# Side-chain substitutions in a minibinder against a NUDIX hydrolase

The target is a NUDIX hydrolase from Cytophagales.

Target sequence: MSDIKTFSQKVRVRACGLLEENNSILLLKHNQIGAKGFLWSPPGGGVEFGDNSEETLIREFQEETGLKINISEFLFVNEYIDNRFHAIELFYSVKRVGGVLKLGNDPELAENKQILDDARFITYNEIDAMDRATLHNAFSYFDEPRDIFKIRGHINFINI

Starting binder: MSQFVRDAAEVLEALRAGEEVNPREARVYLQLGLIRLNAKVRNGEELSPEERELFEEFRRAFYREFVRTDPRVRRNFRHLFGDIKKFEQ

Predicted structure:
């Protein structure tokens, strides 16, 4: 049974944005991901065939959070693998240029399959106190949460 | 010492004490500690004697519990073990 589902699953490319404001970084709580049943991770979305990755990030960021952003810089690639997902995640730093934060949805998912539970600017002190198993693995690369912006190259997290 | 390393050490202590642990959670905590310590080495930082000992202990525990018997895990984590032969005992 699980092998049949694995054969039908695809590797996804996602674009993800790191937005820092007021000593805080914007994170979304995703249900049904991670070892503890949820994961706080940066906004982003799946790149569809024919779509540019930066334009995908701008669109998905607005749909998930209400915020309009510009891309500042490409940072790193994170490869995330678990039994349900295999994602190549392109990470960019971004800046807000408009909008007011509100929780949206993933427009590519049916309403009853939405996994976004919350959207918050979380201070670096709060991130430092959070359970590490509930945070995106990119925060593990350095001791200080803000140093996620210093990551370059390719990093991995494999939870199978 | 990093919180990532401390969390991994707590899992290691629980496993050694025979405590029941959630294997998915344990894998995450051990892996995050391994990633942090490996990142220090890759960045040219020195590991303290305590960190060097923990790094080896985390690698041995992670290999024994999750890598040895699962080919998918084994092939995806070879980079963390160097000479894998010393862990195949």
């Amino acid at each position: 049974m699980s092998d049949i589902k694995t054969f039908s699953q695809k590797v996804r490319v996602r674009a993800c944005g790191l937005l820092e404001e007021n000593n805080s970084i914007l994170l979304l709580k995703h249900n049904q991901i991670g070892a503890k049943g949820f994961l706080w991770s940066p906004p982003g979305g799946g790149v569809e065939f024919g779509d540019n990755s930066e334009e995908t990030l701008i669109r998905e960021f607005q749909e998930e959070t209400g915020l309009k952003i510009n891309i500042s810089e490409f940072l790193f690639v994170n490869e995330y693998i678990d039994n349900r997902f295999h994602a190549i995640e392109l990470f960019y730093s971004v800046k807000r240029v408009g909008g007011v934060l509100k929780l949206g949805n993933d427009p590519e998912l049916a309403e009853n399959k939405q996994i976004l539970d919350d959207a918050r600017f979380i201070t670096y002190n709060e991130i430092d106190a959070m359970d590490r198993a509930t945070l995106h693995n990119a925060f593990s690369y350095f001791d200080e949460p803000r140093d996620i912006f210093k990551i370059r190259g390719h990093i991995n997290f494999i939870n199978i | 010492m990093s919180q990532f390393v401390r969390d991994a050490a707590e899992v290691l202590e629980a496993l050694r004490a025979g405590e029941e642990v959630n294997p998915r959670e344990a894998r995450v905590y051990l892996q995050l500690g391994l990633i942090r310590l490996n990142a220090k080495v890759r960045n040219g930082e020195e590991l303290s004697p305590e960190e060097r000992e923990l790094f080896e202990e985390f690698r041995r525990a992670f290999y024994r519990e999750f890598v040895r018997t699962d080919p998918r895990v084994r092939r995806n984590f070879r980079h963390l073990f160097g000479d894998i032969k010393k862990f195949e005992q």

All structures and effects on binding are computed, not measured, and reflect how a structure prediction model judges the interface.

## Phe4→Arg

Problem: Phe4, in the binder's first helix, rests against target Arg132, Phe139 and Ser140. What happens with arginine here?

Solution: The modelled interaction gets weaker, and the starting design remains the running best. The mutant has no reliable predicted pose, but a positive charge may sit poorly beside target Arg132.

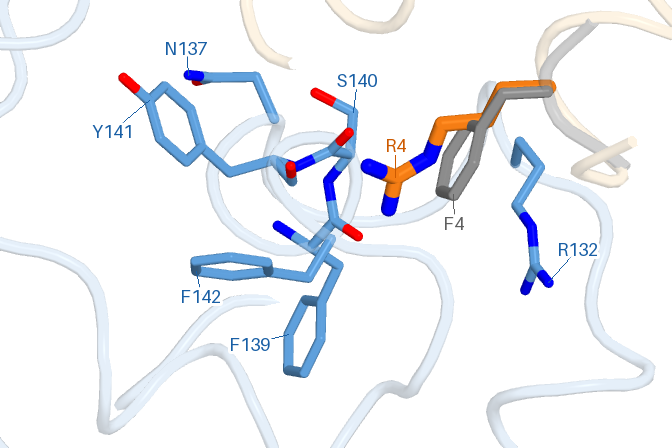
Phe4→Arg overlaid on the earlier pose, with the old side chain gray, the new one orange, and target residues including Arg132, Phe139 and Ser140 blue. Throughout, dashed lines are the polar contacts of just the one model drawn; the text counts only contacts that most of the models share.

## Arg42→Glu

Problem: Arg42, in the binder's second helix, hydrogen bonds to target Tyr141. What does reversing its charge do?

Solution: This substitution is expected to reduce affinity greatly, so Arg42 stays. The mutant cannot be placed with confidence, leaving a lost bond or altered charge balance as possibilities only.

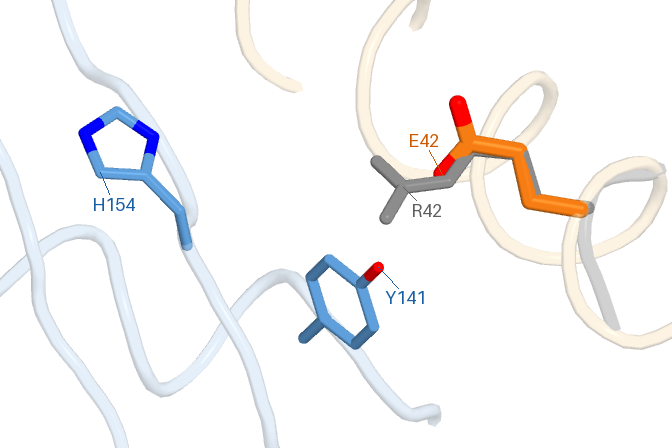
Arg42→Glu superimposed on the earlier pose, near target Tyr141 and His154.

## Tyr29→Trp

Problem: Binder Tyr29, in helix 2, hydrogen bonds to target Lys36 and Asp131 and lies against both, as well as Ala133. How does tryptophan compare?

Solution: It makes a poorer predicted binder and is dropped. Its pose is uncertain, but the larger ring lacks tyrosine's hydroxyl, which can both donate and accept hydrogen bonds, and probably suits these charged neighbours less well.

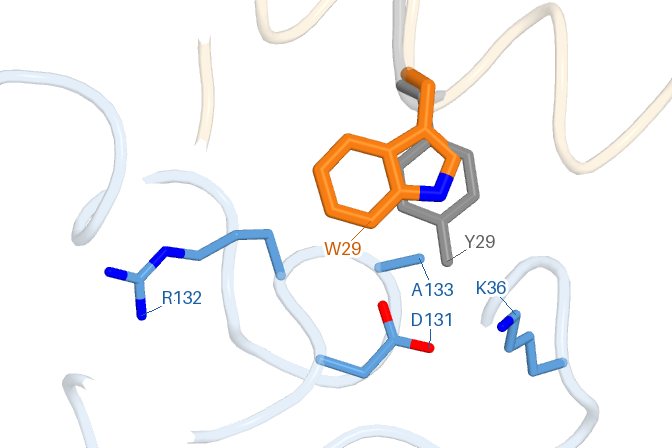
Tyr29→Trp overlaid on the earlier pose, beside target Lys36, Asp131 and Ala133.

## Arg27→Leu

Problem: From helix 2, binder Arg27 hydrogen bonds to the backbone of target Ile160. What follows if it becomes leucine?

Solution: The modelled interaction gets stronger, and this mutant becomes the running best. Leu27 settles against target Asn159 and Ile160. A compact nonpolar contact may be worth more here than a hydrogen bond from a long, flexible side chain.

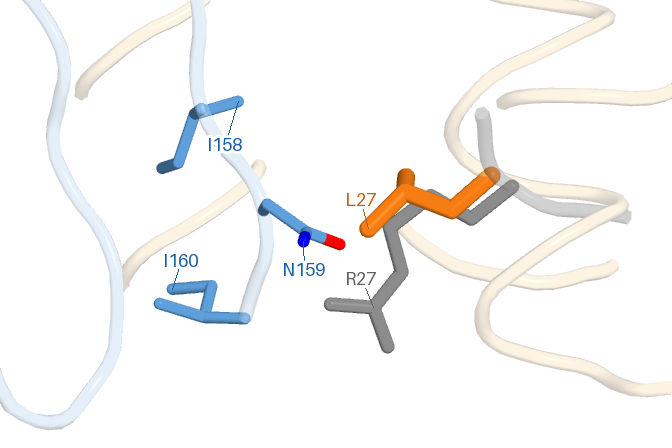
Arg27→Leu with target Ile158, Asn159 and Ile160.

## Arg72→Trp

Problem: In the running best, Arg72 of helix 4 hydrogen bonds to target Asn83 and touches target Ile160. How does tryptophan fare?

Solution: Predicted affinity falls, so Arg72 is kept. Trp72 lies against target Ile81, Asp82 and Asn83, while binder Gln3 and Arg36 gain contact with target Arg132 and Tyr141, respectively. These additions apparently do not repay the loss of arginine's interactions.

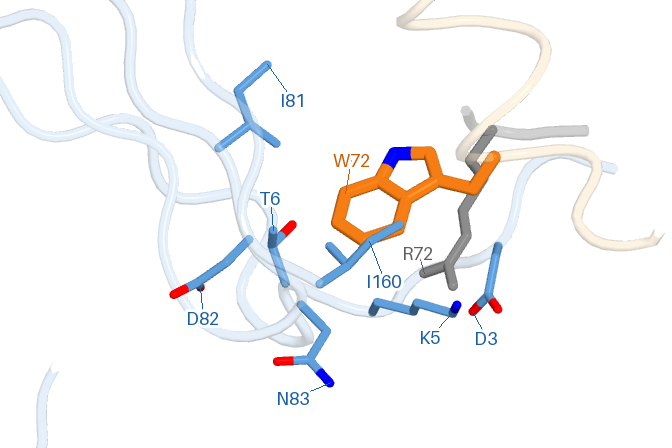
Arg72→Trp among target Ile81, Asp82, Asn83 and Ile160.

## Glu25→Phe

Problem: Binder Glu25, in helix 2, sits against target Lys36. What is the effect of phenylalanine?

Solution: The mutant is a much poorer predicted binder and is set aside. No dependable pose emerges, though an acidic side chain plausibly complements the lysine's positive charge better than a nonpolar ring does.

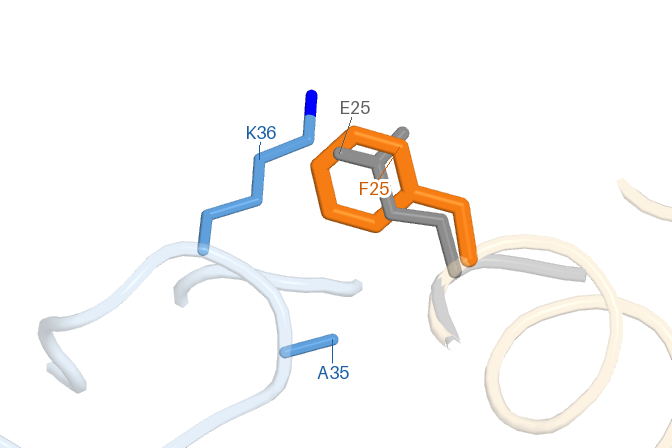
Glu25→Phe superimposed on the earlier pose, next to target Ala35 and Lys36.

## Phe77→Thr

Problem: Phe77, in binder helix 4, leans on target Ile158. What does the smaller, polar threonine do?

Solution: It is expected to enhance affinity greatly and joins the running best. Thr77 only grazes Ile158, but binder Asn76 (through a backbone bond) and His79 now hydrogen bond to target Asn156, and binder Arg36 meets target Tyr141. Binder Leu27 loses contact with target Ile160, and binder Arg72 its bond to target Asn83. Removing the bulky ring may let the helix settle more favorably, with the benefit arising at neighbouring positions.

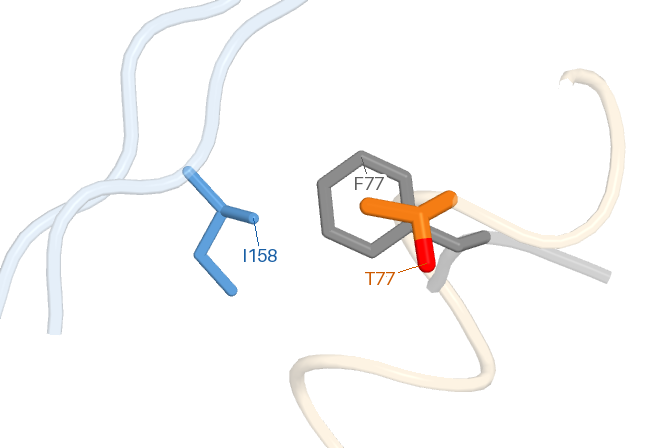
Phe77→Thr beside target Ile158.

## Ala39→Glu

Problem: Binder Ala39, in helix 2, touches target Tyr141. What happens with a longer, acidic side chain?

Solution: The modelled interaction gets much weaker, and the running best stands. Glu39 merely brushes target Phe142 and Ile155. Binder Arg36 loses its bond to the target Tyr141 backbone, and binder Phe4 and Val28 lose contact with target Phe139 and Ala35, respectively. A carboxylate prefers water and probably fits this aromatic patch badly.

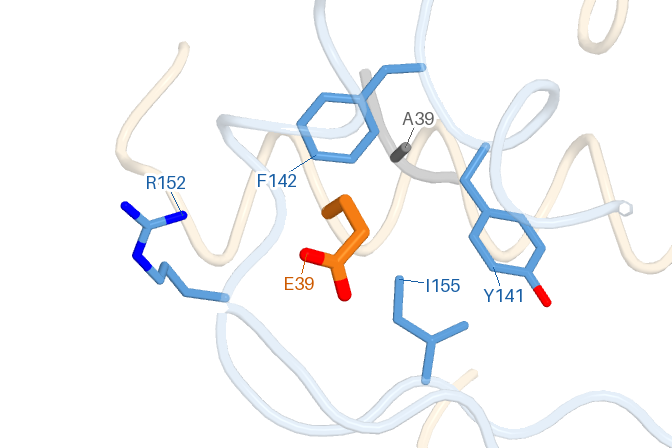
Ala39→Glu with target Tyr141, Phe142, Arg152 and Ile155.

## Phe4→Ala + Ala39→Phe

Problem: Binder Phe4 contacts target Arg132, Phe139 and Ser140, while binder Ala39 contacts target Tyr141. What if the two swap side chains?

Solution: The result is a better predicted binder, and both substitutions carry forward. Ala4 keeps only the Arg132 contact, while Phe39 spans target Tyr141 and Phe142. Binder Ser2 rests on target Asp143, binder Asp7 comes near target Asp131, and binder Val28 leaves target Ala35. Aromatic packing at position 39 is a plausible benefit, but this mutant cannot separate the two effects.

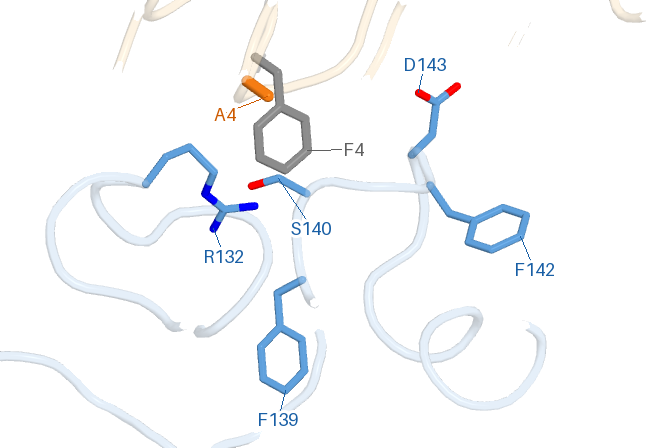
Phe4→Ala with target Arg132, Phe139 and Ser140.

## Phe39→Tyr + His79→Glu

Problem: Binder Phe39 lies against target Tyr141 and Phe142, and binder His79, in helix 4, hydrogen bonds to target Asn156. How do tyrosine and glutamate fare together?

Solution: Predicted affinity drops sharply, and neither is kept. Tyr39 retains Tyr141 but not Phe142, and Glu79 scarcely reaches Asn156. Binder Val28 and Gln31 lose contact with target Phe157, and binder Asn76 loses its backbone bond. These losses seem to outweigh new contacts from binder Leu27, Tyr29 and Leu80, though neither substitution can be blamed alone.

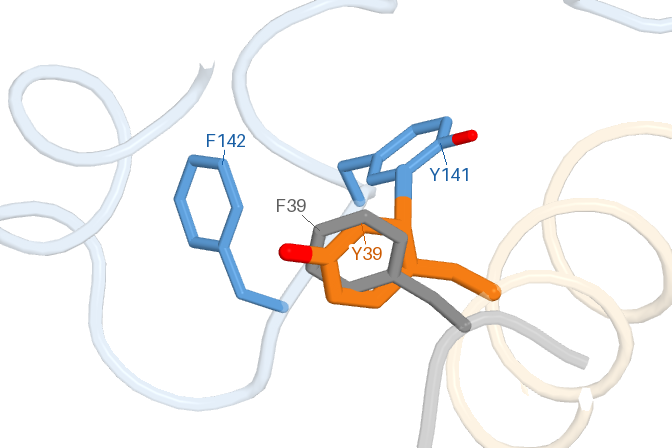
Phe39→Tyr beside target Tyr141 and Phe142.

## Asp7→Gln

Problem: Binder Asp7, in helix 1, hydrogen bonds to the backbone of target Arg132 and sits near the likewise negative target Asp131. What does glutamine change?

Solution: The modelled interaction gets stronger, giving a new running best. Gln7 keeps the backbone bond and adds a hydrogen bond to Asp131. Binder Gln3 also bonds to the target Ala129 backbone, while binder Ala4 eases away from Arg132. The neutral amide likely turns a repelling neighbour into a partner.

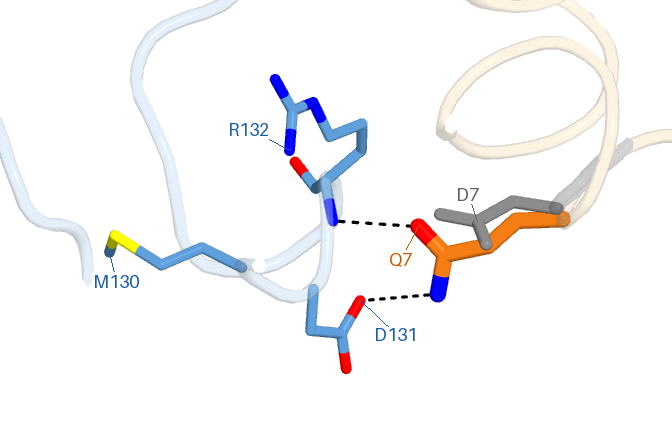
Asp7→Gln with target Met130, Asp131 and Arg132.

## Phe39→Met

Problem: The ring of binder Phe39 meets target Tyr141 and Phe142. How does flexible, nonpolar methionine compare?

Solution: It is expected to reduce affinity, so Phe39 stays. Met39 makes only glancing contact with target Tyr141 and Ile155, and the hydrogen bonds to target Asn156 disappear, although binder Ala4 and Gln7 gain packing against target Arg132. This suggests that the patch favors a flat ring as well as nonpolar character.

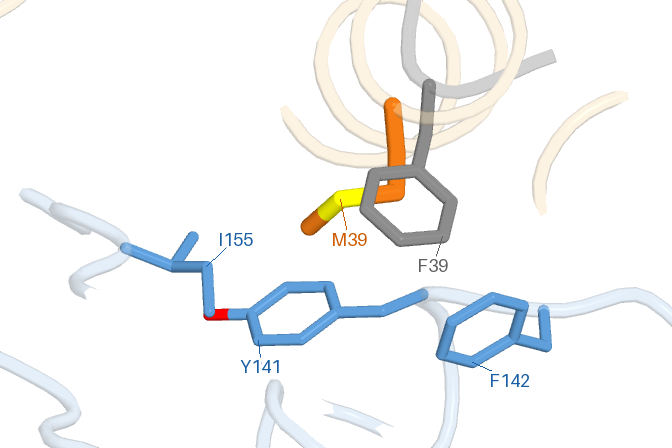
Phe39→Met near target Tyr141, Phe142 and Ile155.

## Ala4→Trp

Problem: Binder Ala4 lightly brushes target Arg132 and Ser140. What happens when tryptophan takes its place?

Solution: This mutant is a poorer predicted binder, and Ala4 is retained. Trp4 contacts target Arg132, Ser140, Phe142 and Asp143 and bonds to the Ser140 backbone. However, binder Gln3 loses its hold on target Ala129 and Arg132, and binder Gln7 its bond to target Asp131. The large ring may gain its own contacts by displacing the rest of helix 1.

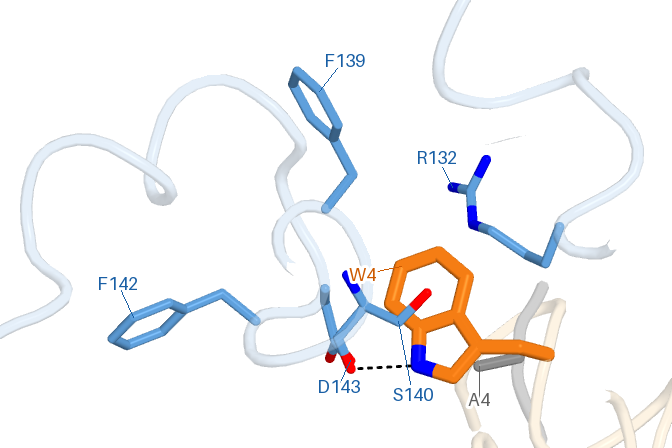
Ala4→Trp among target Arg132, Ser140, Phe142 and Asp143.

## Val73→Ile

Problem: Val73, in binder helix 4, rests on target Ile160. What does an extra carbon do?

Solution: Predicted affinity is essentially unchanged, and the running best keeps valine. Ile73 touches the same target residue, so either branched side chain appears adequate.

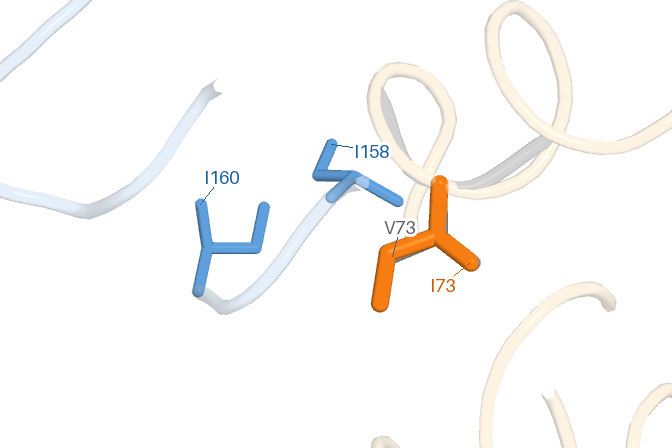
Val73→Ile beside target Ile158 and Ile160.

## Leu32→Phe

Problem: Binder Leu32, in helix 2, nestles among target Arg132, Asn137, Ser140 and Phe157. How does phenylalanine fare there?

Solution: The modelled interaction gets weaker, so Leu32 remains. Phe32 has the same partners, and binder Ala4 and Gln7 gain packing against Arg132. The contacts do not explain the decline, though a rigid ring may fit the space less comfortably.

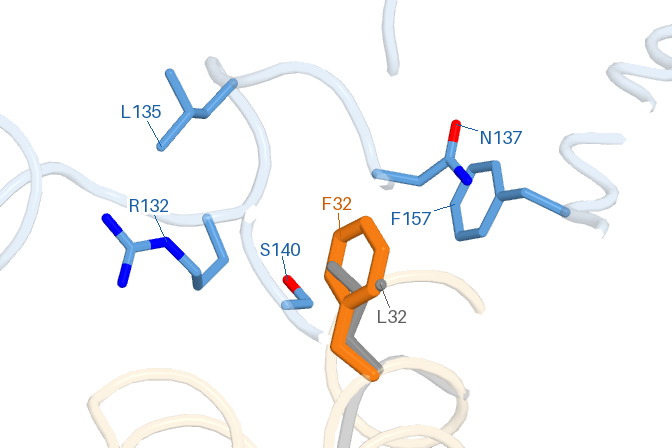
Leu32→Phe with target Arg132, Asn137, Ser140 and Phe157.

## His79→Tyr

Problem: Binder His79 hydrogen bonds to target Asn156. What is the effect of tyrosine?

Solution: The mutant is a comparable predicted binder and is not carried forward. Tyr79 lies against Asn156 without the hydrogen bond, and binder Asn76 loses its backbone bond to that residue. The ring's packing may roughly offset those losses.

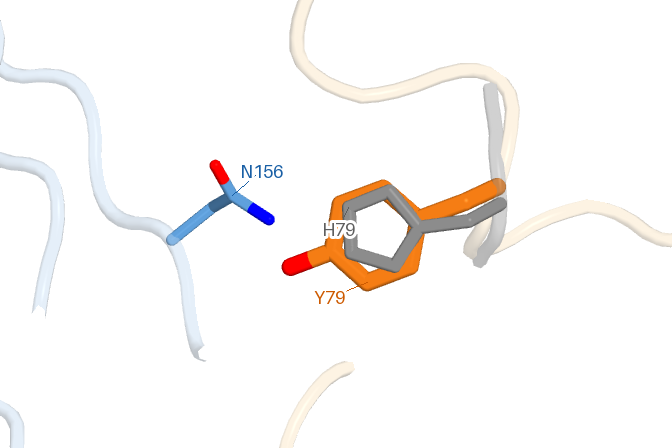
His79→Tyr next to target Asn156.

## Gln31→Tyr

Problem: Binder Gln31, in helix 2, lies against target Phe157 and hydrogen bonds to the target Ile158 backbone. What does tyrosine do here?

Solution: A large reduction in affinity is predicted, and Gln31 stays. Tyr31 touches both target residues but lacks the backbone bond, and binder Asn76 and His79 lose their bonds to target Asn156. Glutamine's amide may help align this stretch of the target with the binder.

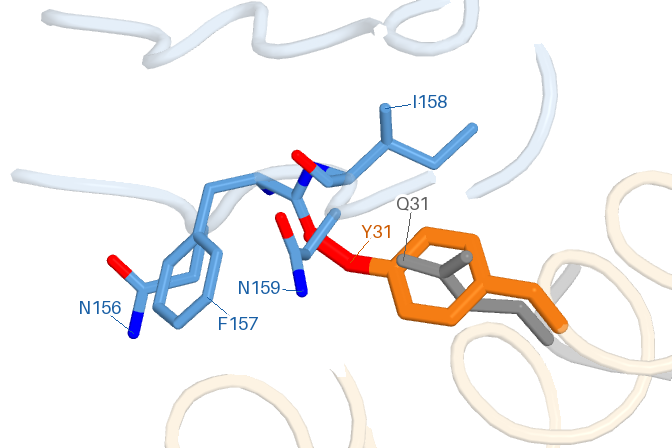
Gln31→Tyr with target Asn156, Phe157 and Ile158.

## Gln31→Val

Problem: What if binder Gln31, with its contact to target Phe157 and bond to the target Ile158 backbone, becomes the smaller valine?

Solution: The modelled interaction gets much weaker, leaving the running best unchanged. Val31 still touches Phe157 but cannot form the side-chain hydrogen bond. Binder Val28 and Arg72 lose contact with target Phe157 and Ile160, respectively, and binder Asn76 loses its backbone bond. Since larger and smaller replacements both fare badly, the missing amide is a likelier cause than size.

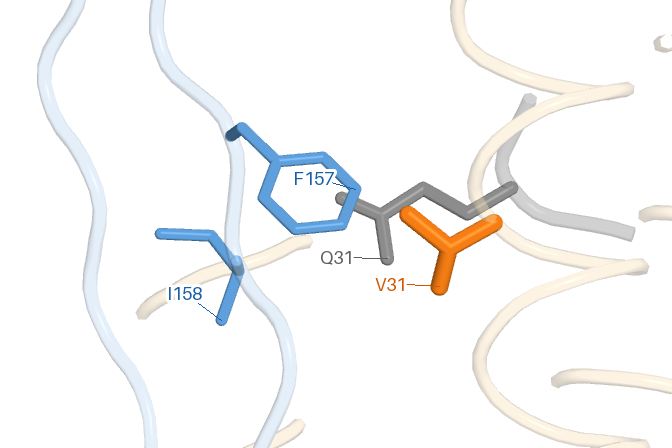
Gln31→Val beside target Phe157 and Ile158.

## Phe4→Ala + Asp7→Gln + Arg27→Leu + Ala39→Phe + Phe77→Thr

The best design of the series carries these substitutions. It is a much better predicted binder than the start, and its interface is modelled with confidence.

Final binder: MSQAVRQAAEVLEALRAGEEVNPREALVYLQLGLIRLNFKVRNGEELSPEERELFEEFRRAFYREFVRTDPRVRRNTRHLFGDIKKFEQ

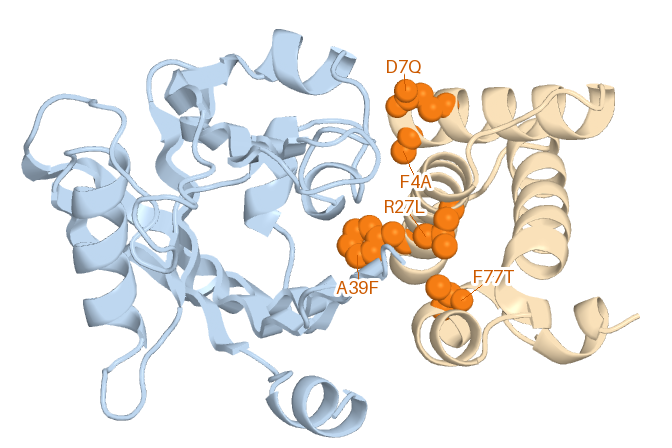
The whole final complex, with the target pale blue, the binder pale orange, and side chains that differ from the start as orange spheres.

## What this target wants from a binder

The predictions favor an interface centred on binder helix 2. Gln31 supplies an amide for the target Ile158 backbone, Leu32 an aliphatic side chain beside target Phe157, and Phe39 a ring for target Tyr141 and Phe142. Leucine is preferred to arginine at binder position 27, while Glu25 and Tyr29 suit the charged area around target Lys36. Binder Arg42 is strongly preferred to glutamate. Binder Arg36 forms a salt bridge with target Asp143, though no mutant tests its importance.

On binder helix 1, the predictions favor neutral Gln7 opposite target Asp131, and alanine over tryptophan at position 4. On helix 4, they favor Arg72, valine or isoleucine at 73, the small Thr77, and histidine or tyrosine at 79, facing target Asn156.

They disfavor placing like charges together, putting an acid against the target's aromatic patch, and introducing bulkier rings at binder positions 25, 29, 31, 32 or 72. A side chain that gains contacts can still lower predicted affinity, so each substitution is best judged by what happens across the whole interface.